The target is the gliding motility lipoprotein GldH from a Cyclobacteriaceae bacterium.

Target sequence: MRNLIMFYACMLALSACDETRLYEKNEDFKNRYWLAADQPTFEFDVDDKGTYNLYFTIRNESDYPNSNIYFTYHLTDSAGNTLEKKLTNQFLFDKKTGRPFGSTGLGYVYEHQFSMLENYSFKNPGTYTMRFEQFMRTDTLRGVLSVGLRVEKSQNSN

Starting minibinder: SEEELSEEDEEKIYELMQEFFDQNPDIVYGKERTKEEVEKIREDLEKYLSENGMNALNYFQPRQ

Co-folded model of the target and the binder:
């Protein structure tokens, strides 16, 4: 009887690990390149007060041609008002050693999660839009399998 | 292999790119762009970097 209660408590605790994730979506690039004119766009809803962490996610292959990626992000509300905009520079490979960063997946695919906004407060509940654009020197940025947006509620919500 | 950028040059390129985007907020942010608009913005960025002493050929972070 007591051991079954411990099993149920453990099962409940494991399921609670997912409660902070609000949104996670990726745009897959079938041809394994990210075109300059391809501007991945993600809509998500915010229903609760509190703070959120927003991450840019990217999956790249070992043949990605550079150590870094320049990209912009642009966060807008449902009326089209700009809330946040920024040019960012993130490293996918160590410049000095050439070693890939990120989590290794199958087939030498590397996954990265980069913080864009930490403990961010949305002024109102509603629908928001995040848009990405790559600003590498090529119109056809090869070795990119997907990019995405992850939104989760901050653990330090006050 | 290509010449590796110093940390100072990387920071300067990034600053110049940020300045370019700040000067062109309606073009660079806020709306979907046509292919022609994307090409024009990229040409203008390359020109801005070159005019400010950054050789556009060296702003890459190439892999070894």
């Amino acid at each position: 009887m007591r051991n079954l209660i411990m099993f149920y408590a453990c099962m409940l605790a494991l399921s609670a690990c997912d409660e902070t994730r609000l949104y996670e979506k990726n745009e897959d690039f079938k041809n394994r390149y990210w075109l300059a004119a391809d501007q991945p766009t993600f809509e998500f809803d915010v229903d609760d007060k509190g703070t959120y962490n927003l991450y840019f996610t990217i999956r790249n292959e070992s043949d990605y041609p550079n150590s870094n990626i320049y990209f912009t992000y642009h966060l807008t509300d449902s009326a089209g008002n700009t809330l946040e905009k920024k040019l960012t520079n993130q490293f996918l490979f160590d410049k000095k050693t050439g070693r890939p960063f990120g989590s290794t997946g199958l087939g030498y695919v590397y996954e990265h999660q980069f913080s864009m906004l930490e403990n961010y407060s949305f002024k109102n509940p509603g629908t928001y839009t995040m848009r990405f654009e790559q600003f590498m020197r090529t119109d056809t940025l090869r070795g990119v399998l997907s990019v995405g947006l992850r939104v989760e509620k901050s653990q330090n919500s006050n | 292999s290509e010449e590796e950028l110093s940390e100072e040059d990387e920071e300067k390129i990034y600053e110049l790119m940020q300045e370019f985007f700040d000067q062109n907020p309606d073009i660079v942010y806020g709306k979907e762009r046509t292919k022609e608009e994307v090409e024009k913005i990229r040409e203008d960025l390359e020109k801005y970097l070159s005019e400010n002493g950054m050789n556009a050929l060296n702003y890459f972070q190439p892999r070894q």

Every structure and outcome here is a prediction, and none rests on a binding measurement.

## Candidate 1: M17S

Met17, in the binder's first helix, rests against target Tyr70 and Leu87. Serine here is predicted to be severely damaging, and the binder can no longer be placed reliably. A small polar side chain probably cannot cover the hydrophobic patch that methionine reaches. The starting design remains the running best.

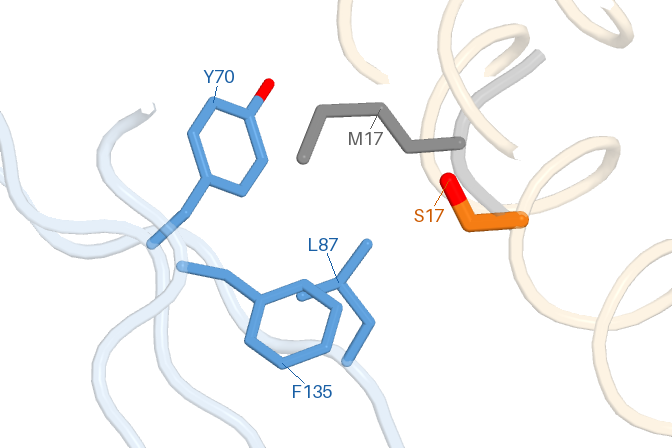
M17S near target Tyr70, Leu87 and Phe135, with the old side chain in gray, the new one in orange and target residues in blue. Dashes in these pictures mark polar contacts in a single prediction; the discussion ignores those that don't recur across predictions.

## Candidate 2: A56L+Q61D

Both positions lie in the binder's C-terminal loop, where Ala56 grazes target Arg137 and Gln61 pairs backbone to backbone with target Ser67. The pair is expected to hurt and is dropped. With no trustworthy model of the complex, neither the added bulk nor the new charge can be singled out.

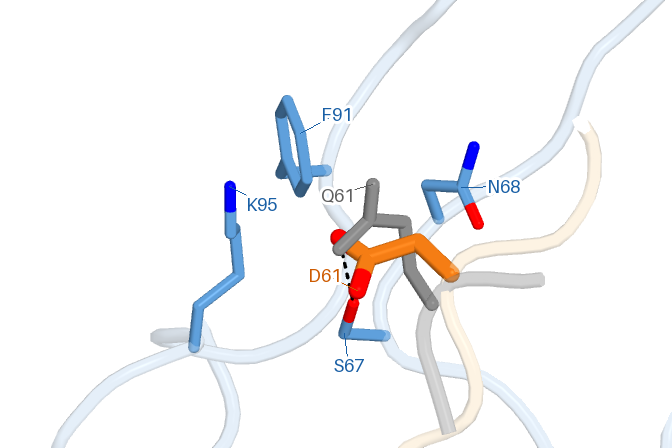
Q61D with target Ser67, Asn68, Phe91 and Lys95.

## Candidate 3: Y59W

In the same loop, binder Tyr59 lies against target Tyr70 and Arg137. The modelled interface improves, making this the running best. Trp59 keeps those contacts, reaches target Met136 and hydrogen-bonds to Tyr70 through its backbone, while binder Tyr14 gains a bond to the backbone of target Asn89. The larger ring likely fills this site more completely.

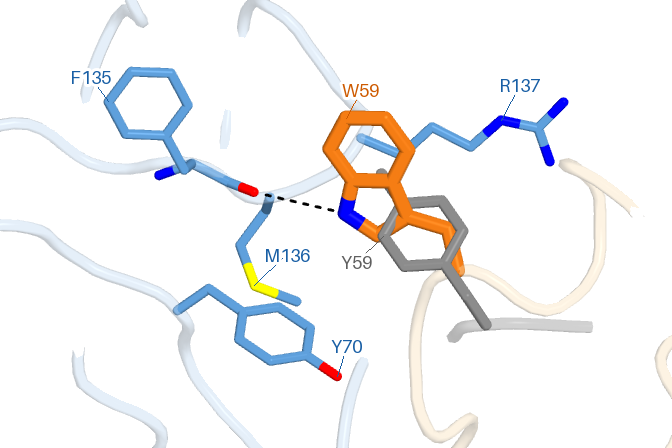
Y59W among target Tyr70, Phe135, Met136 and Arg137.

## Candidate 4: F60L+R63K

Binder Phe60 contacts target Asn66 and Arg137. Further along the loop, Arg63 hydrogen-bonds to the backbone of target Ser62 and Tyr64 and leans on Pro65, Asn66 and Phe93. These substitutions are predicted to be damaging and are not kept. The binder's position becomes uncertain. Lysine may be unable to reproduce arginine's spread of hydrogen bonds, though the leucine could also be responsible.

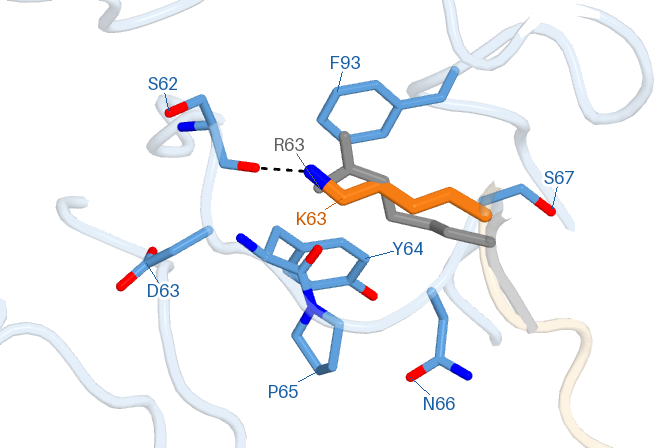
R63K beside target residues Ser62 through Ser67 and Phe93.

## Candidate 5: K35R

Lys35, in the binder's third helix, only brushes target Ala37. Arginine is predicted to be tolerated, with no real gain, so the running best stands. Arg35 forms a salt bridge with target Asp139, and the contacts do not explain why this brings no benefit.

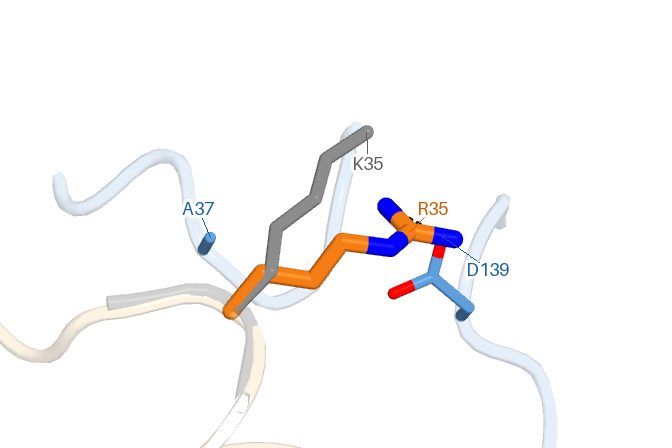
K35R with target Ala37 and Asp139.

## Candidate 6: K31Q+F60Y

Lys31, in the binder's middle loop, has marginal contact with target Gln39, and binder Phe60 sits against target Asn66 and Arg137. The modelled interface deteriorates, and both substitutions are discarded. Gln31 makes a backbone hydrogen bond to target Arg131, and Tyr60 adds contact with target Met136. However, binder Tyr14 loses its bond to target Asn89, and binder Arg42 loses one to target Gln134. Those losses may outweigh the gains.

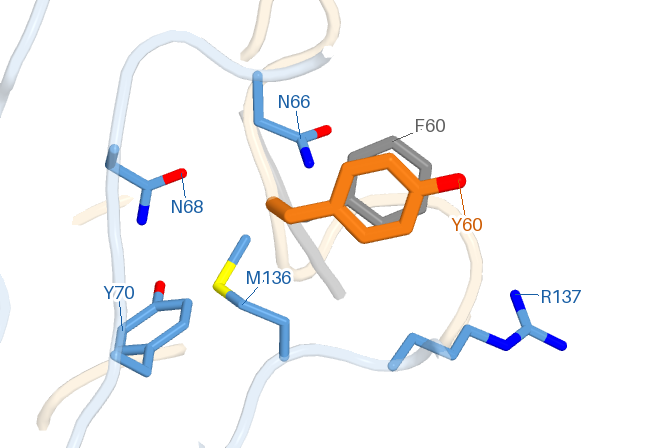
F60Y among target Asn66, Asn68, Tyr70, Met136 and Arg137.

## Candidate 7: I41Y+R42H

In the binder's third helix, Ile41 touches target Phe135. Its neighbor Arg42 contacts target Ala36 and hydrogen-bonds to Gln134 and to the backbone of Gln134, Met136 and Thr138. This candidate is expected to hurt badly and is set aside. No dependable binding mode emerges. Histidine is probably too short for arginine's network, and tyrosine may crowd Phe135, but their effects cannot be separated.

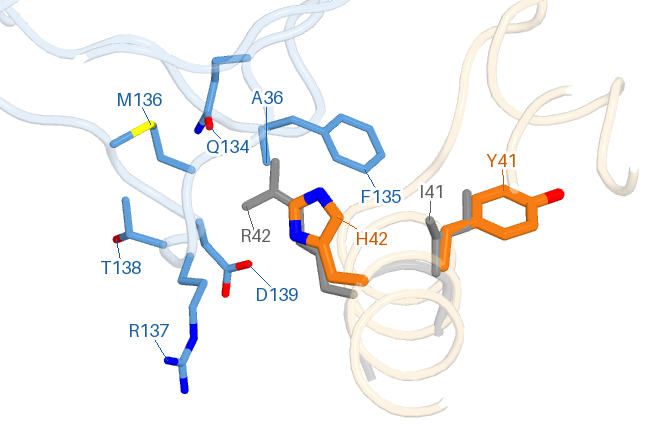
I41Y+R42H near target Ala36 and residues Gln134 through Asp139.

## Candidate 8: W59L

Binder Trp59 covers target Tyr70, Met136 and Arg137. With leucine, the modelled interface deteriorates sharply and the docking becomes unreliable, so tryptophan stays. The order of tryptophan, then tyrosine, then leucine suggests that this site wants a broad aromatic face, beyond simple hydrophobicity.

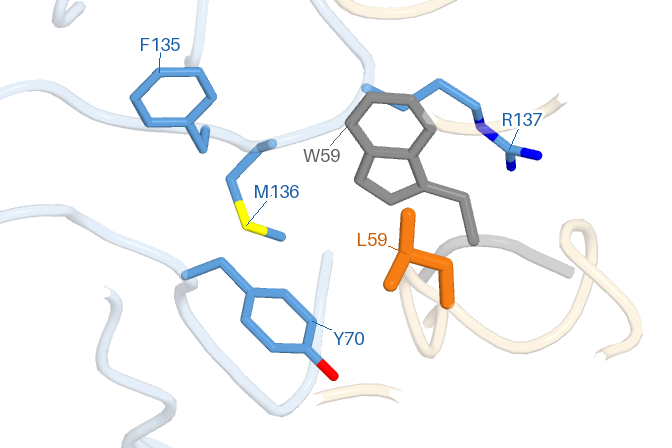
W59L among target Tyr70, Phe135, Met136 and Arg137.

## Candidate 9: R42M+Q64M

Binder Arg42 bonds to the target loop around Gln134, while the binder's terminal Gln64 skims target Lys95, Lys96 and Thr97. The two methionines are predicted to be damaging and are left behind. Met42 touches target Phe135 but makes none of arginine's hydrogen bonds, Met64 finds no lasting partner, and binder Tyr14 loses its bond to target Asn89. The missing polar head at position 42 is the likelier cause, although it is not tested alone.

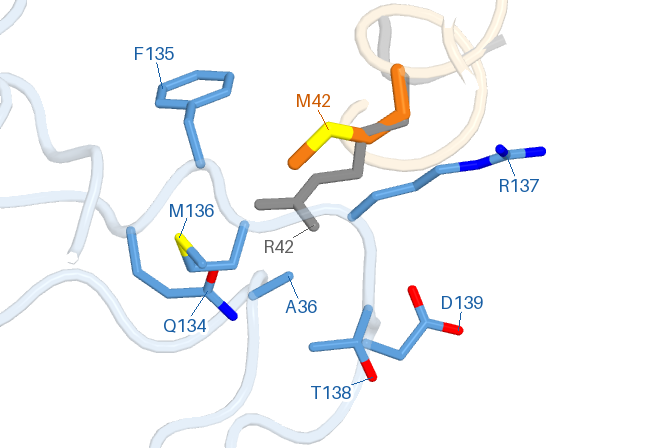
R42M near target Ala36 and residues Gln134 through Asp139.

## Candidate 10: R33N

Arg33, in the binder's middle loop, forms a salt bridge with target Glu133. Asparagine is expected to hurt greatly, and Arg33 is retained. The complex cannot be modelled with confidence, plausibly because a short, neutral side chain offers neither the reach nor the charge to pair with the glutamate.

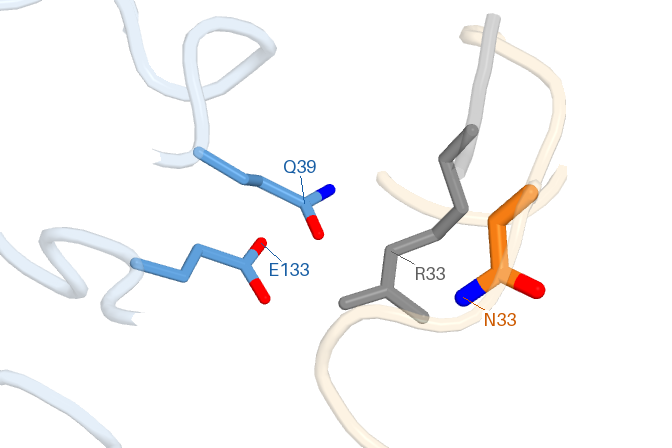
R33N with target Gln39 and Glu133.

## Candidate 11: E32R+F60N

Binder Glu32 makes only glancing contact with target Gln39 and Arg131, and binder Phe60 lies against target Asn66 and Arg137. Together the substitutions are predicted to be advantageous, and both enter the running best.

Arg32 rests on target Gln39 and hydrogen-bonds to its backbone and to Thr41. Asn60 keeps the old contacts, adds target Met136 and bonds to the backbone of Arg137. Binder Arg42 also gains a salt bridge with target Glu133, while giving up a bond to Gln134. The new polar contacts may explain the gain. Neither substitution can take sole credit, but position 60 evidently can do without a ring.

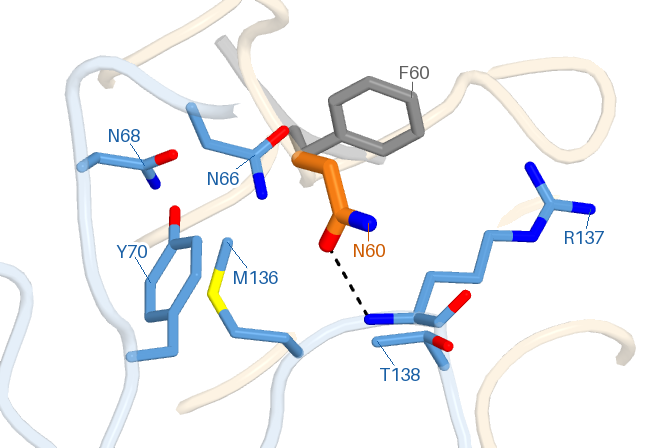
F60N among target Asn66, Asn68, Tyr70, Met136, Arg137 and Thr138.

## Candidate 12: Y14D+R42L

Tyr14, in the binder's first helix, spreads over target Tyr70, Leu87, Thr88 and Asn89 and bonds to the Leu87 backbone. Binder Arg42 now engages target Glu133, Gln134 and Phe135. The modelled interface deteriorates heavily, leaving the running best unchanged. Asp14 makes just a hydrogen bond to target Tyr70, and Leu42 hardly reaches Phe135, Met136 and Thr138. Losing an aromatic surface and a polar anchor at once probably accounts for the size of the drop.

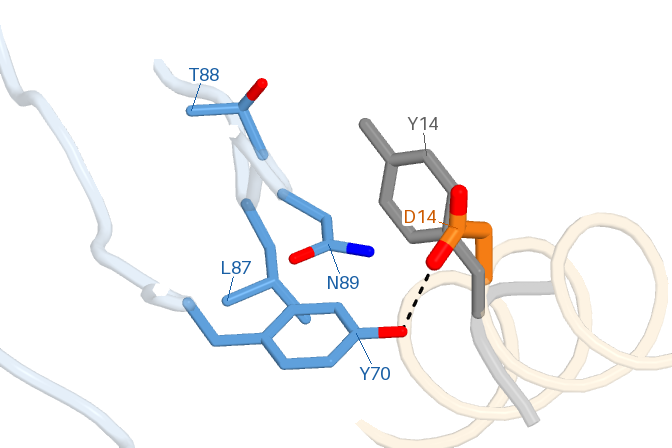
Y14D with target Tyr70, Leu87, Thr88 and Asn89.

## Candidate 13: E7I+R63H

Glu7, in the binder's first helix, grazes target Lys95. Binder Arg63 is held by the target loop from Ser62 to Ser67 and by Phe93. This combination is expected to hurt and is not carried forward. Ile7 has no stable contact, and His63 retains only target Phe93. As with lysine earlier, the result suggests that position 63 prefers arginine, though both tests include a second substitution.

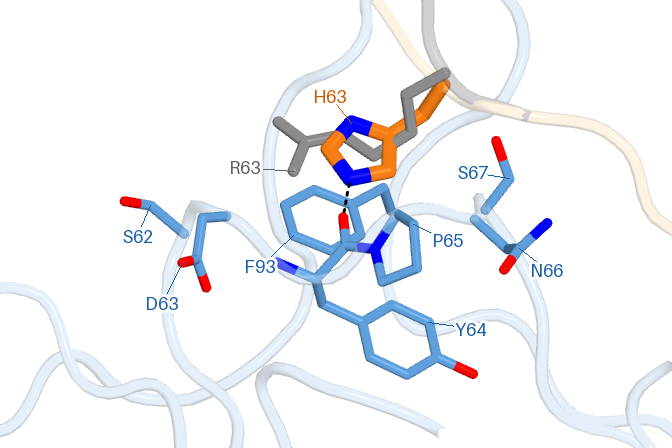
R63H beside target residues Ser62 through Ser67 and Phe93.

## Candidate 14: V38R

Val38, in the binder's third helix, touches target Ala36 and Ala37. Arginine is predicted to be strongly advantageous and joins the running best. Arg38 stays against Ala36 and forms a salt bridge with target Asp139, while binder Arg42 picks up contacts with target Thr138. Since Arg35 reached the same aspartate without benefit, the gain probably depends on where the charge sits and how neighboring residues settle.

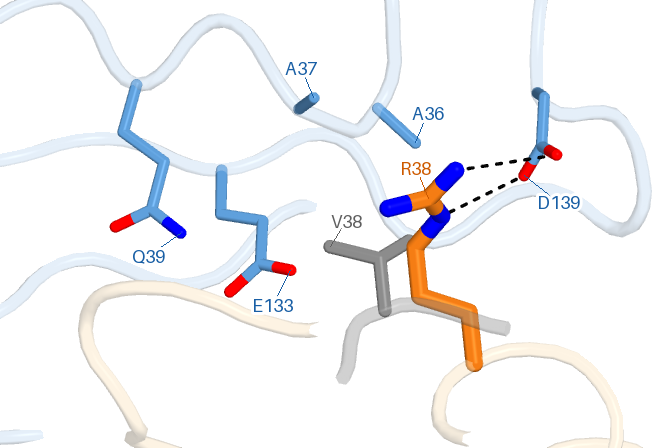
V38R with target Ala36, Ala37, Gln39, Glu133 and Asp139.

## Candidate 15: E10Q+R33K

Glu10, in the binder's first helix, contacts target Phe91 and forms a salt bridge with Lys95. Binder Arg33 pairs with target Glu133. The substitutions are expected to help, and both are kept. Gln10 maintains the packing and hydrogen-bonds to Lys95 instead, and Lys33 preserves the bridge to Glu133. These contacts do not explain the gain, but success with lysine and failure with asparagine suggest that position 33 needs a long, positive side chain.

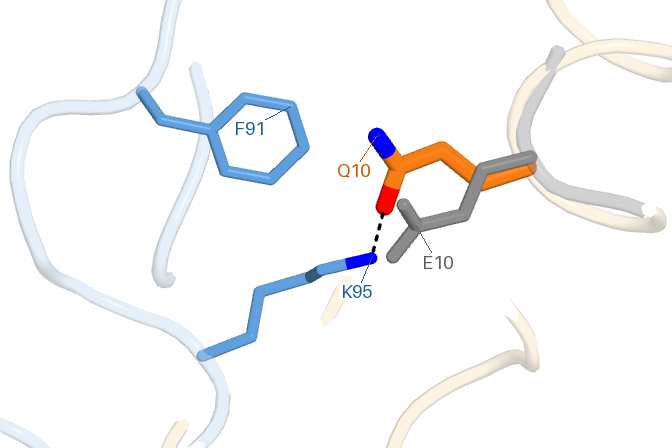
E10Q with target Phe91 and Lys95.

## Candidate 16: L5V

Leu5, in the binder's N-terminal loop, is only loosely in touch with target Lys95. Valine is predicted to be tolerated, without a clear advantage, and is not adopted. Val5 makes a backbone hydrogen bond to Lys95, which suggests that the side chain itself contributes little at this edge.

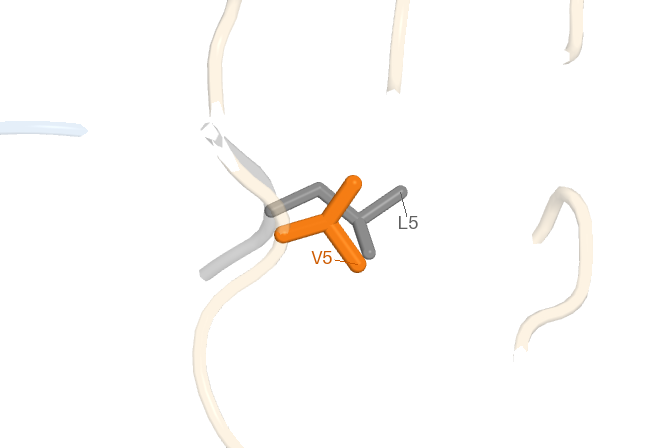
L5V, with no target residue close enough to be drawn.

## The final design

Candidate 15 is the best overall, carrying E10Q+E32R+R33K+V38R+Y59W+F60N. Its modelled interface is confident and greatly improved over the start.

Final sequence: SEEELSEEDQEKIYELMQEFFDQNPDIVYGKRKTKEEREKIREDLEKYLSENGMNALNWNQPRQ

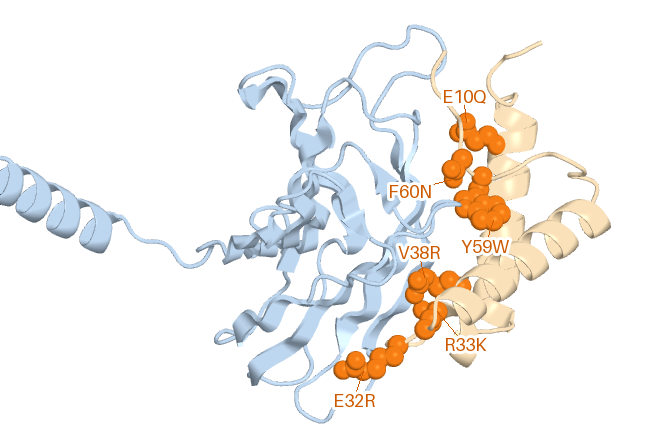
The final complex, with the target in pale blue, the binder in pale orange and side chains that differ from the start as orange spheres.

## What this target wants

The predictions favor hydrophobic and aromatic cover around target Tyr70, Leu87 and Phe135. Binder Met17 and Trp59 have the clearest support, since shrinking either alone is predicted to be very damaging. Binder Tyr14, Phe21, Tyr29 and Ile41 extend this surface, though none is tested individually.

They also favor long, positive side chains facing the target's acidic residues: lysine or arginine at binder position 33 for Glu133, and arginine at 38 for Asp139. Binder Arg42, which also pairs with Asp139 in the final model, and binder Arg63, which bonds to the backbone of the target's Ser62 loop, look worth preserving. Every candidate replacing either fares worse, always with another substitution present. Asparagine at binder position 60 and glutamine at 10 suit their polar neighbors, with evidence only from pairs.

The predictions argue against small side chains on the hydrophobic patch and short or neutral ones at the charged anchors. They also caution against judging a substitution by a single new bond, since those at binder positions 5 and 35 bring no predicted gain.